The target is protein GrpE from the Microgenomates group.

Target sequence: MAREVKKGKRDLELQLARALADYDNLVKRASKEREEVVLRATKGFVEDLLPVVDSLERAQEHLKDKGFEMALSSLGQVLRNHGVEEIAVSTGNKFDAGIHEAGAVVNGGKDGTIAGVLAKGYRWKDGTVLRPVKVQVYGEKPEKEDEIERELERGDYA

Starting minibinder: MSEEERLREQFLEFAEAFSSESEALLDLLEEILEERMKSDDDGDSGMSEEEARRMVEEAREALDEAFERFRERYREAREER

Predicted complex (target, then binder):
């Protein structure tokens, strides 16, 4: 009698422990899936906002207004406060395909180095690239095309 | 508070801050452009009224599209229970 009661009780305790473990795993997985949904929606939203920033930056290129530049910097701070940073870039640095995208090739400098910035790039604070910097890269243009452009600019009279 | 709820609150704060700053920038841009358009200084500075208006509309459309897409994604996620 006592032996069978102990055995039955121990078997039930083992079944309960297994069920509780299974329940905990299910709850954790469901929680992780919900977190992933929120994170995906957030990343998608940030990606969709970058065109807004681009349009405002393009406007500033024409305006060259100091007050607007300061206000635009405040928008950049909102991004930074929420984990989105500009990718730093300097002319003369080597092109790095991990963080740069070549949008144009120009003459007059050391091949494979950055000549200028066409559009800002952004990354998450964890280093994940959201969008690479679009840059001009020094390289060799076809000589024939280059010659034609110079002749048109000079109004060659020879 | 669950981690999901915390992430959602952080995102809502971001979306509100970004929207507020973006709207302020768009309003400021419109004011600057209007002042430059009223100037008799014939802005051989190179920006036409059409070009200026296009820049403002482009930015506003991009902002609206971002929020529209977000609402669609978030609504679908919330229906999953």
């Amino acid at each position: 009698m006592a032996r069978e009661v102990k055995k039955g009780k121990r078997d039930l305790e083992l079944q309960l422990a297994r069920a509780l473990a299974d329940y905990d795993n299910l709850v954790k997985r469901a929680s992780k899936e919900r977190e992933e949904v929120v994170l995906r929606a957030t990343k998608g939203f940030v990606e969709d906002l970058l065109p807004v920033v681009d349009s405002l930056e393009r406007a500033q290129e024409h305006l060259k207004d100091k007050g607007f530049e300061m206000a635009l910097s405040s928008l950049g701070q909102v991004l930074r406060n929420h984990g989105v940073e500009e990718i730093a870039v300097s002319t003369g640095n080597k092109f790095d395909a991990g963080i740069h995208e070549a949008g144009a090739v120009v003459n007059g400098g050391k091949d494979g180095t950055i000549a200028g910035v066409l559009a800002k790039g952004y990354r998450w604070k964890d280093g994940t690239v959201l969008r690479p910097v679009k840059v001009q890269v020094y390289g060799e243009k076809p000589e024939k095309e280059d010659e034609i452009e110079r002749e048109l600019e000079r109004g060659d009279y020879a | 508070m669950s981690e999901e709820e915390r992430l959602r609150e952080q995102f809502l704060e971001f979306a509100e801050a970004f929207s507020s700053e973006s709207e302020a920038l768009l309003d400021l841009l419109e004011e600057i452009l209007e002042e430059r358009m009223k100037s008799d200084d014939d802005g051989d500075s190179g920006m036409s009224e059409e070009e200026a208006r296009r820049m403002v509309e482009e930015a506003r459309e991009a902002l609206d599209e971002a929020f529209e897409r977000f609402r669609e994604r978030y609504r679908e996620a919330r229906e999953e229970r």

All structures and binding effects here are a model's predictions, presumably reasonable guesses, and none is measured.

## Mutant 1

Problem: How do the binder changes F14→Y, L25→V, L63→E and F67→Y affect predicted recognition of the target?

Solution: Predicted recognition suffers. Binder F14 nestles among target F45, V46, L49, V78, L79 and H82, whereas tyrosine keeps only V46 and H82, perhaps because its hydroxyl suits this greasy patch poorly. The shorter V25 retains only target L75. The starting design stays.

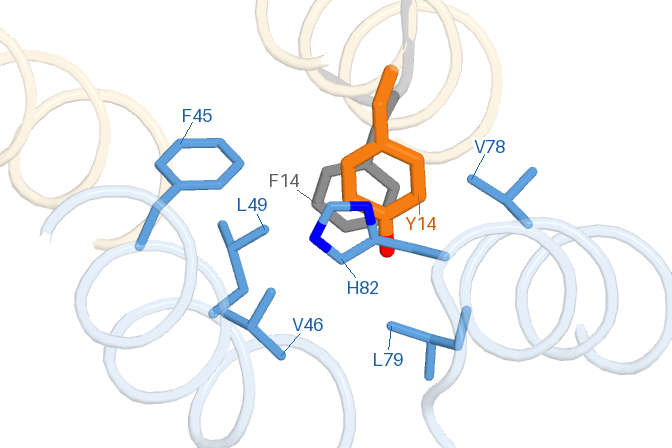
Binder F14→Y beside target F45, V46, L49, V78, L79 and H82, with the old side chain gray, the new orange and the target blue. The close-ups each come from a single predicted structure, whose polar contacts are dashed; the text goes by what most predictions agree on, which may be fewer bonds.

## Mutant 2

Problem: What verdict would you give A62→K with A66→N?

Solution: Unfavourable; predicted binding goes down. Binder A62 rests against target V52, which lysine only grazes. N66 hydrogen-bonds to the backbone of target D48 but gives up alanine's contact with F45. The new bond may not repay that loss.

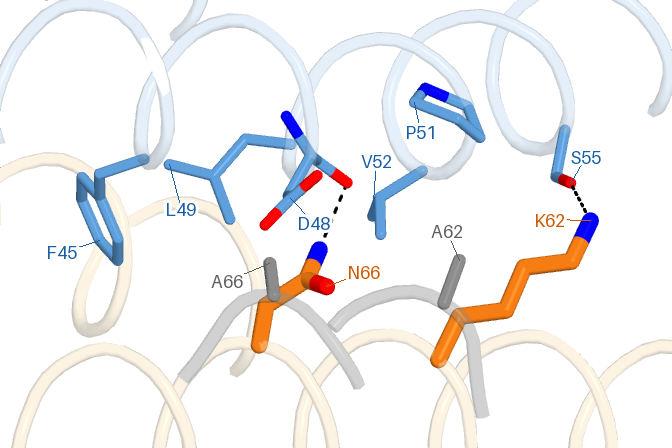
Binder A62→K and A66→N near target F45, D48, L49 and V52.

## Mutant 3

Problem: Relative to the best design so far, would L28→D with R36→I be expected to raise or lower predicted binding?

Solution: They are expected to lower it sharply. The model cannot place this mutant reliably. In the starting design, binder L28 leans on target F68, a poor partner for charged aspartate, and R36 hydrogen-bonds to the backbone of target L63, which isoleucine's side chain cannot do.

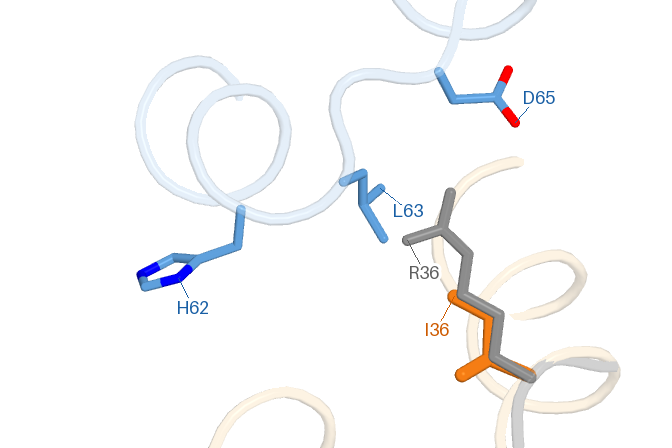
Binder R36→I, overlaid on the earlier pose, near target H62, L63 and D65.

## Mutant 4

Problem: What's the computed binding outcome of F14→M with A17→Y?

Solution: A large predicted reduction. Binder M14 touches only target T42 and H82, leaving most of the patch that phenylalanine covers. Y17 keeps target V78 and adds H82, but apparently cannot compensate. Binder E3 and E4 also lose contacts.

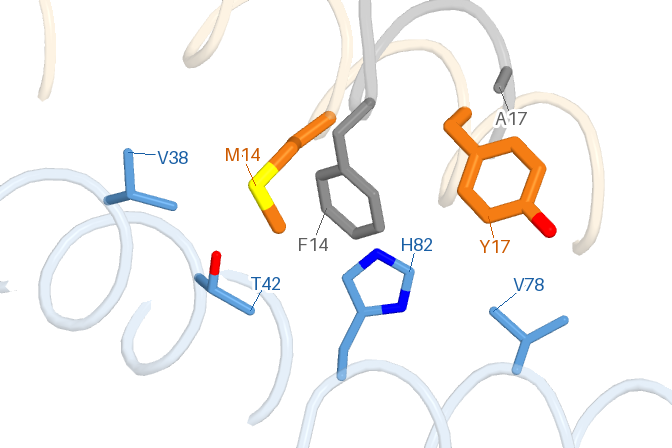
Binder F14→M and A17→Y near target V38, T42, V78 and H82.

## Mutant 5

Problem: Could L28→F with I32→K cost the binder some of its predicted grip?

Solution: No, the modelled grip stays about the same. Binder F28 keeps target F68 and adds D65 and G67, while K32 gives up F68 and forms a salt bridge with D65. Binder R36 loses its hold on target L63, so gains and losses may cancel. The starting design stays.

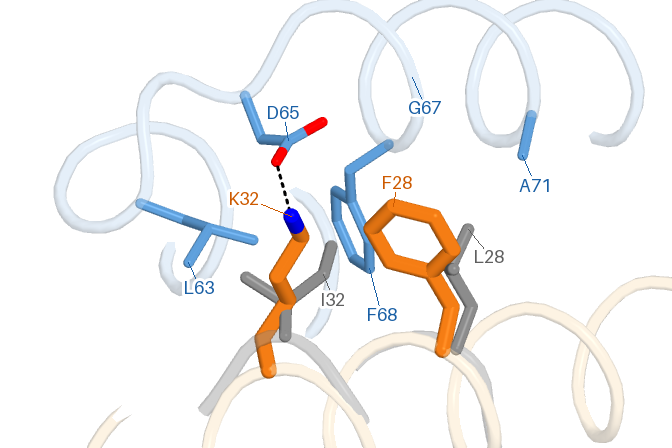
Binder L28→F and I32→K near target L63, D65, G67 and F68.

## Mutant 6

Problem: Are L7→Y, F14→Y, L25→F and R69→E together likely to harm predicted binding?

Solution: Yes, they are predicted to be very harmful. No dependable placement emerges, so explanations are tentative. E69 would replace a salt bridge to target D48 with repulsion, and the other changes enlarge binder side chains already in contact with the target.

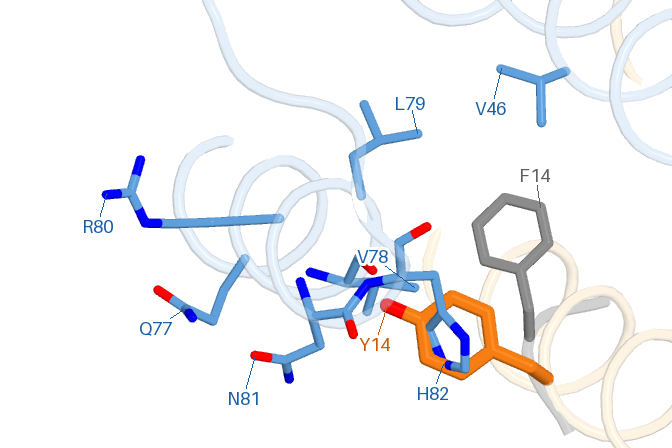
Binder F14→Y, overlaid on the earlier pose, near target V46, V78, L79 and H82.

## Mutant 7

Problem: What do E3→Y, F14→H, F18→I and R73→T do to modelled recognition?

Solution: Predicted recognition suffers greatly. Binder H14 hydrogen-bonds to target H82 but abandons the hydrophobic patch. I18 loses phenylalanine's contacts with target V53, L75 and V78 while picking up F45 and H82. T73, short and uncharged, forfeits the salt bridge to target D48.

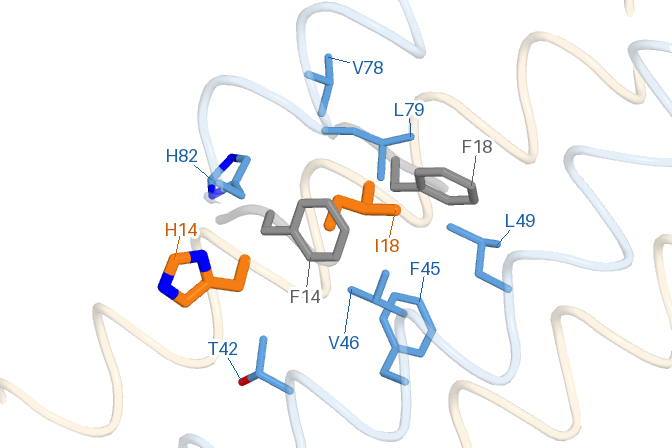
Binder F14→H and F18→I near target T42, F45, L49, L79 and H82.

## Mutant 8

Problem: What is your verdict on L25→F with A59→Y?

Solution: Strongly unfavourable; predicted binding goes down. Binder F25 keeps target L56, F68, A71 and L72 but loses L75, and Y59 presses against V52 and L56. Binder L29 comes away from target A59 and L63, suggesting that the added rings crowd the region around L56.

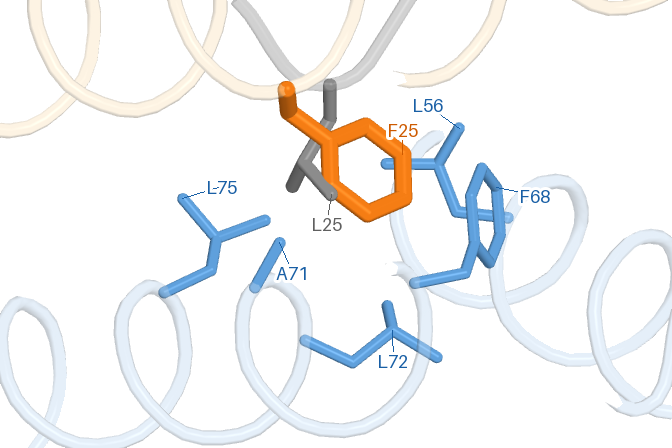
Binder L25→F near target L56, F68, A71, L72 and L75.

## Mutant 9

Problem: Would E4→M, E13→D, F18→Y and F67→M raise or lower predicted binding?

Solution: They are expected to lower it greatly. Binder M4 cannot keep glutamate's salt bridge to target R34. Y18 brings a hydroxyl into hydrophobic surroundings and loses target V53, while binder F14 slips off L49. M67 still meets target F45.

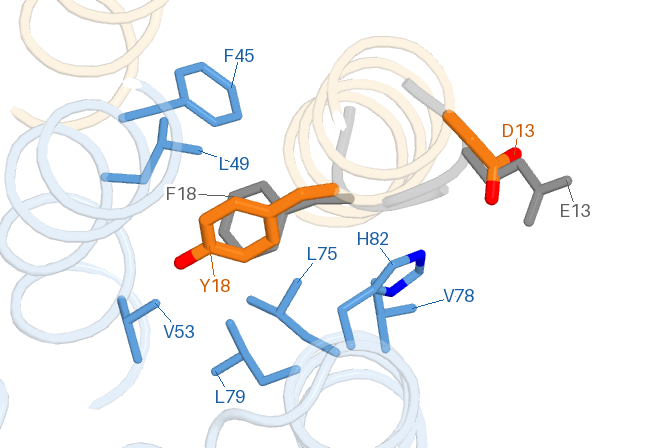
Binder F18→Y and E13→D near target L49, V53, L75, V78 and H82.

## Mutant 10

Problem: What's the expected binding outcome of L25→A with A59→I?

Solution: A predicted improvement. Binder A25 surrenders leucine's broad contacts and merely brushes target F68 and A71. I59 settles against target S55 and L56, which alanine hardly reaches. Shrinking one side chain may make room for the other, though neither is tested alone. This becomes the best design so far.

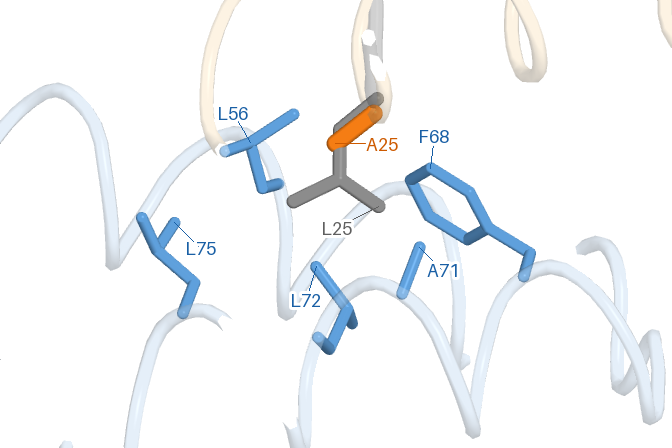
Binder L25→A near target L56, F68, A71, L72 and L75.

## Mutant 11

Problem: Could E21→T with S45→T loosen the binder's modelled grip?

Solution: No, the predicted grip is essentially as before. Binder T21 keeps glutamate's contacts with target L75 and V78 and adds S74. In the binder's loop, T45 gains a backbone hydrogen bond with target H62. These additions seem to matter little, and mutant 10 stays.

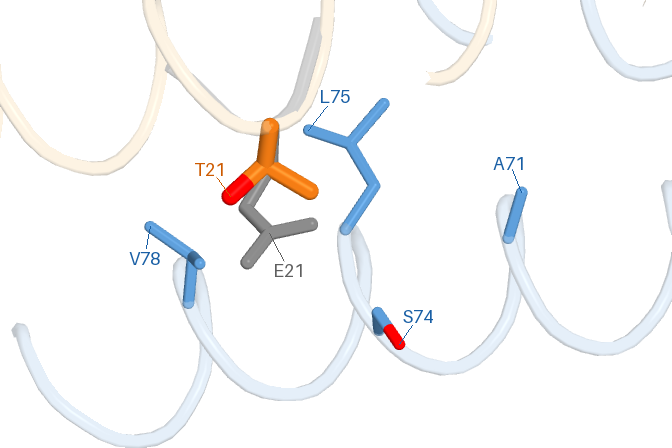
Binder E21→T near target A71, S74, L75 and V78.

## Mutant 12

Problem: Is combining E3→D, F14→W, A25→P and A66→L likely to be harmful?

Solution: Yes, a large loss is predicted. The binder shifts on the target. Its bulkier W14 loses target L49, V78 and L79, the shorter D3 no longer reaches E35, and L66 loses D48. Proline at 25 probably also distorts the binder's first helix.

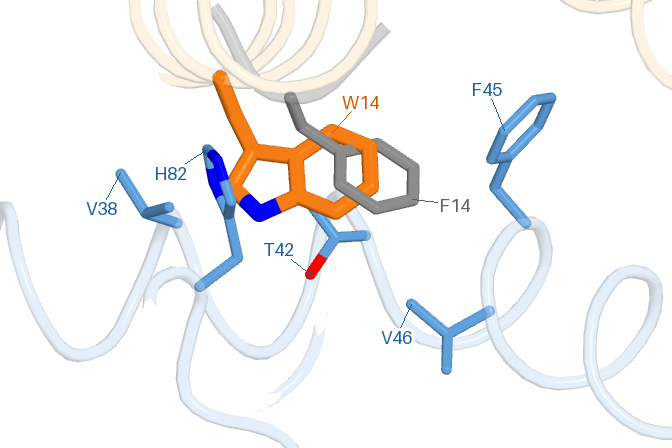
Binder F14→W near target T42, F45, V46 and H82.

## Mutant 13

Problem: How do M55→F, A62→Q, E80→A and R81→L affect computed recognition?

Solution: Predicted recognition improves. Binder Q62 hydrogen-bonds to target S55, where alanine only skims V52. L81 extends arginine's contact with target R34 to E33 and V37, and may relieve repulsion between the arginines. F55 touches target A59 as methionine does, and position 80 still has no lasting contact. The credit cannot be divided, and all four changes carry forward in the best design so far.

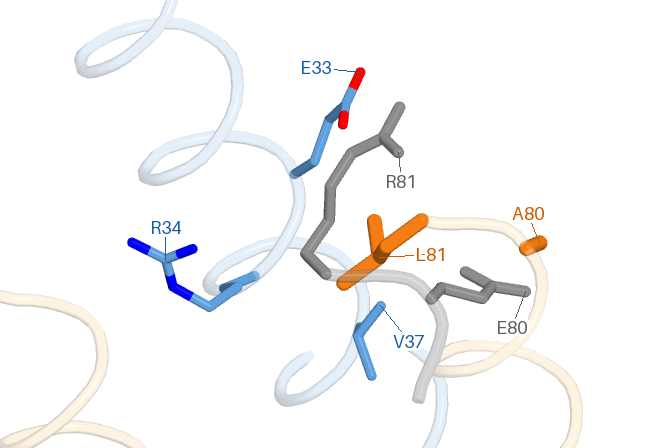
Binder R81→L and E80→A, with target E33, R34 and V37.

## Mutant 14

Problem: What verdict would you give R8→K, F18→Q, E21→L and A25→K?

Solution: Very unfavourable; predicted binding goes down. The model finds no convincing complex. Plausibly, polar Q18 is a poor substitute for a ring among target L49, V53, L75, V78 and L79, and K25 forces a long, charged side chain toward target F68 and A71.

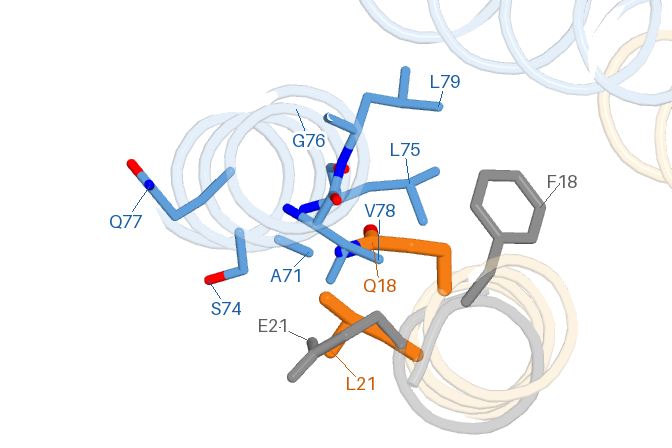
Binder F18→Q and E21→L, overlaid on the earlier pose, near target L75, V78 and L79.

## Mutant 15

Problem: Would F18→M, L26→D, I59→M and L81→A raise or lower predicted binding?

Solution: They are expected to lower it steeply. How this mutant docks is uncertain. Binder L26 and I59 both lie against target L56, where aspartate would bring an unwelcome charge. M18 lacks phenylalanine's rigid ring, and A81 is probably too short to cover target E33, R34 and V37.

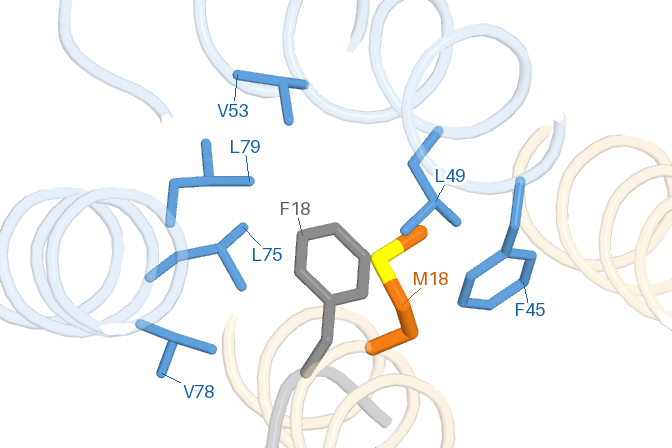
Binder F18→M, overlaid on the earlier pose, near target L49, V53, L75, V78 and L79.

## Mutant 16

Problem: What's the modelled binding outcome of A15→L, L26→N, L63→I and Y74→P?

Solution: A predicted reduction. Binder L15 and I63 sit closer against target F45 and V52, respectively, but polar N26 nearly lets go of L56. P74 loses tyrosine's contacts with target V37, V38 and A41 and may bend the binder's second helix.

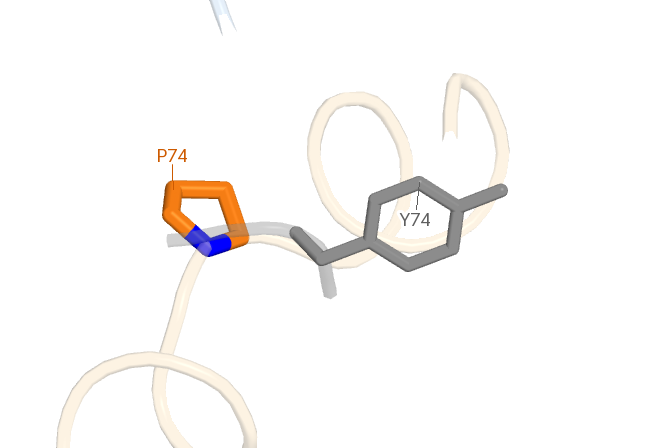
Binder Y74→P, with no target residue close enough to draw.

## What this target wants

The best design overall is mutant 13, which has a confidently predicted interface and carries L25→A, M55→F, A59→I, A62→Q, E80→A and R81→L.

Final sequence: MSEEERLREQFLEFAEAFSSESEAALDLLEEILEERMKSDDDGDSGMSEEEARRFVEEIREQLDEAFERFRERYREAREAL

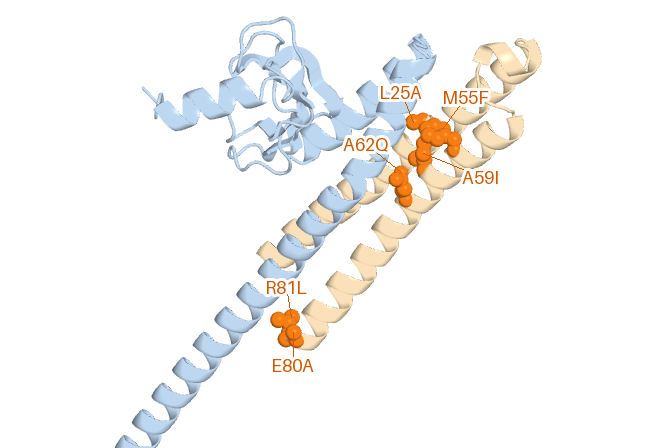
The final complex, with the target pale blue, the binder pale orange and the changed side chains as orange spheres.

Because changes come in groups, advice on single positions is inferred. The predictions favor phenylalanine at binder positions 14 and 18, covering the hydrophobic surface around target F45, L49, V78 and L79. Every mutant replacing either fares worse.

They also favor a small residue at binder 25 paired with isoleucine at 59, leucine at 26 against target L56, and hydrophobic cover for target F68 from binder 28 and 29. Binder Y74 and L81 cover the area around target V37. Among polar contacts, the best design pairs binder E4 with target R34, Q62 with S55, and R69 and R73 with D48.

The predictions discourage polar side chains on the hydrophobic patches, rings at both 25 and 59, a negative charge facing target D48, and proline within either binder helix.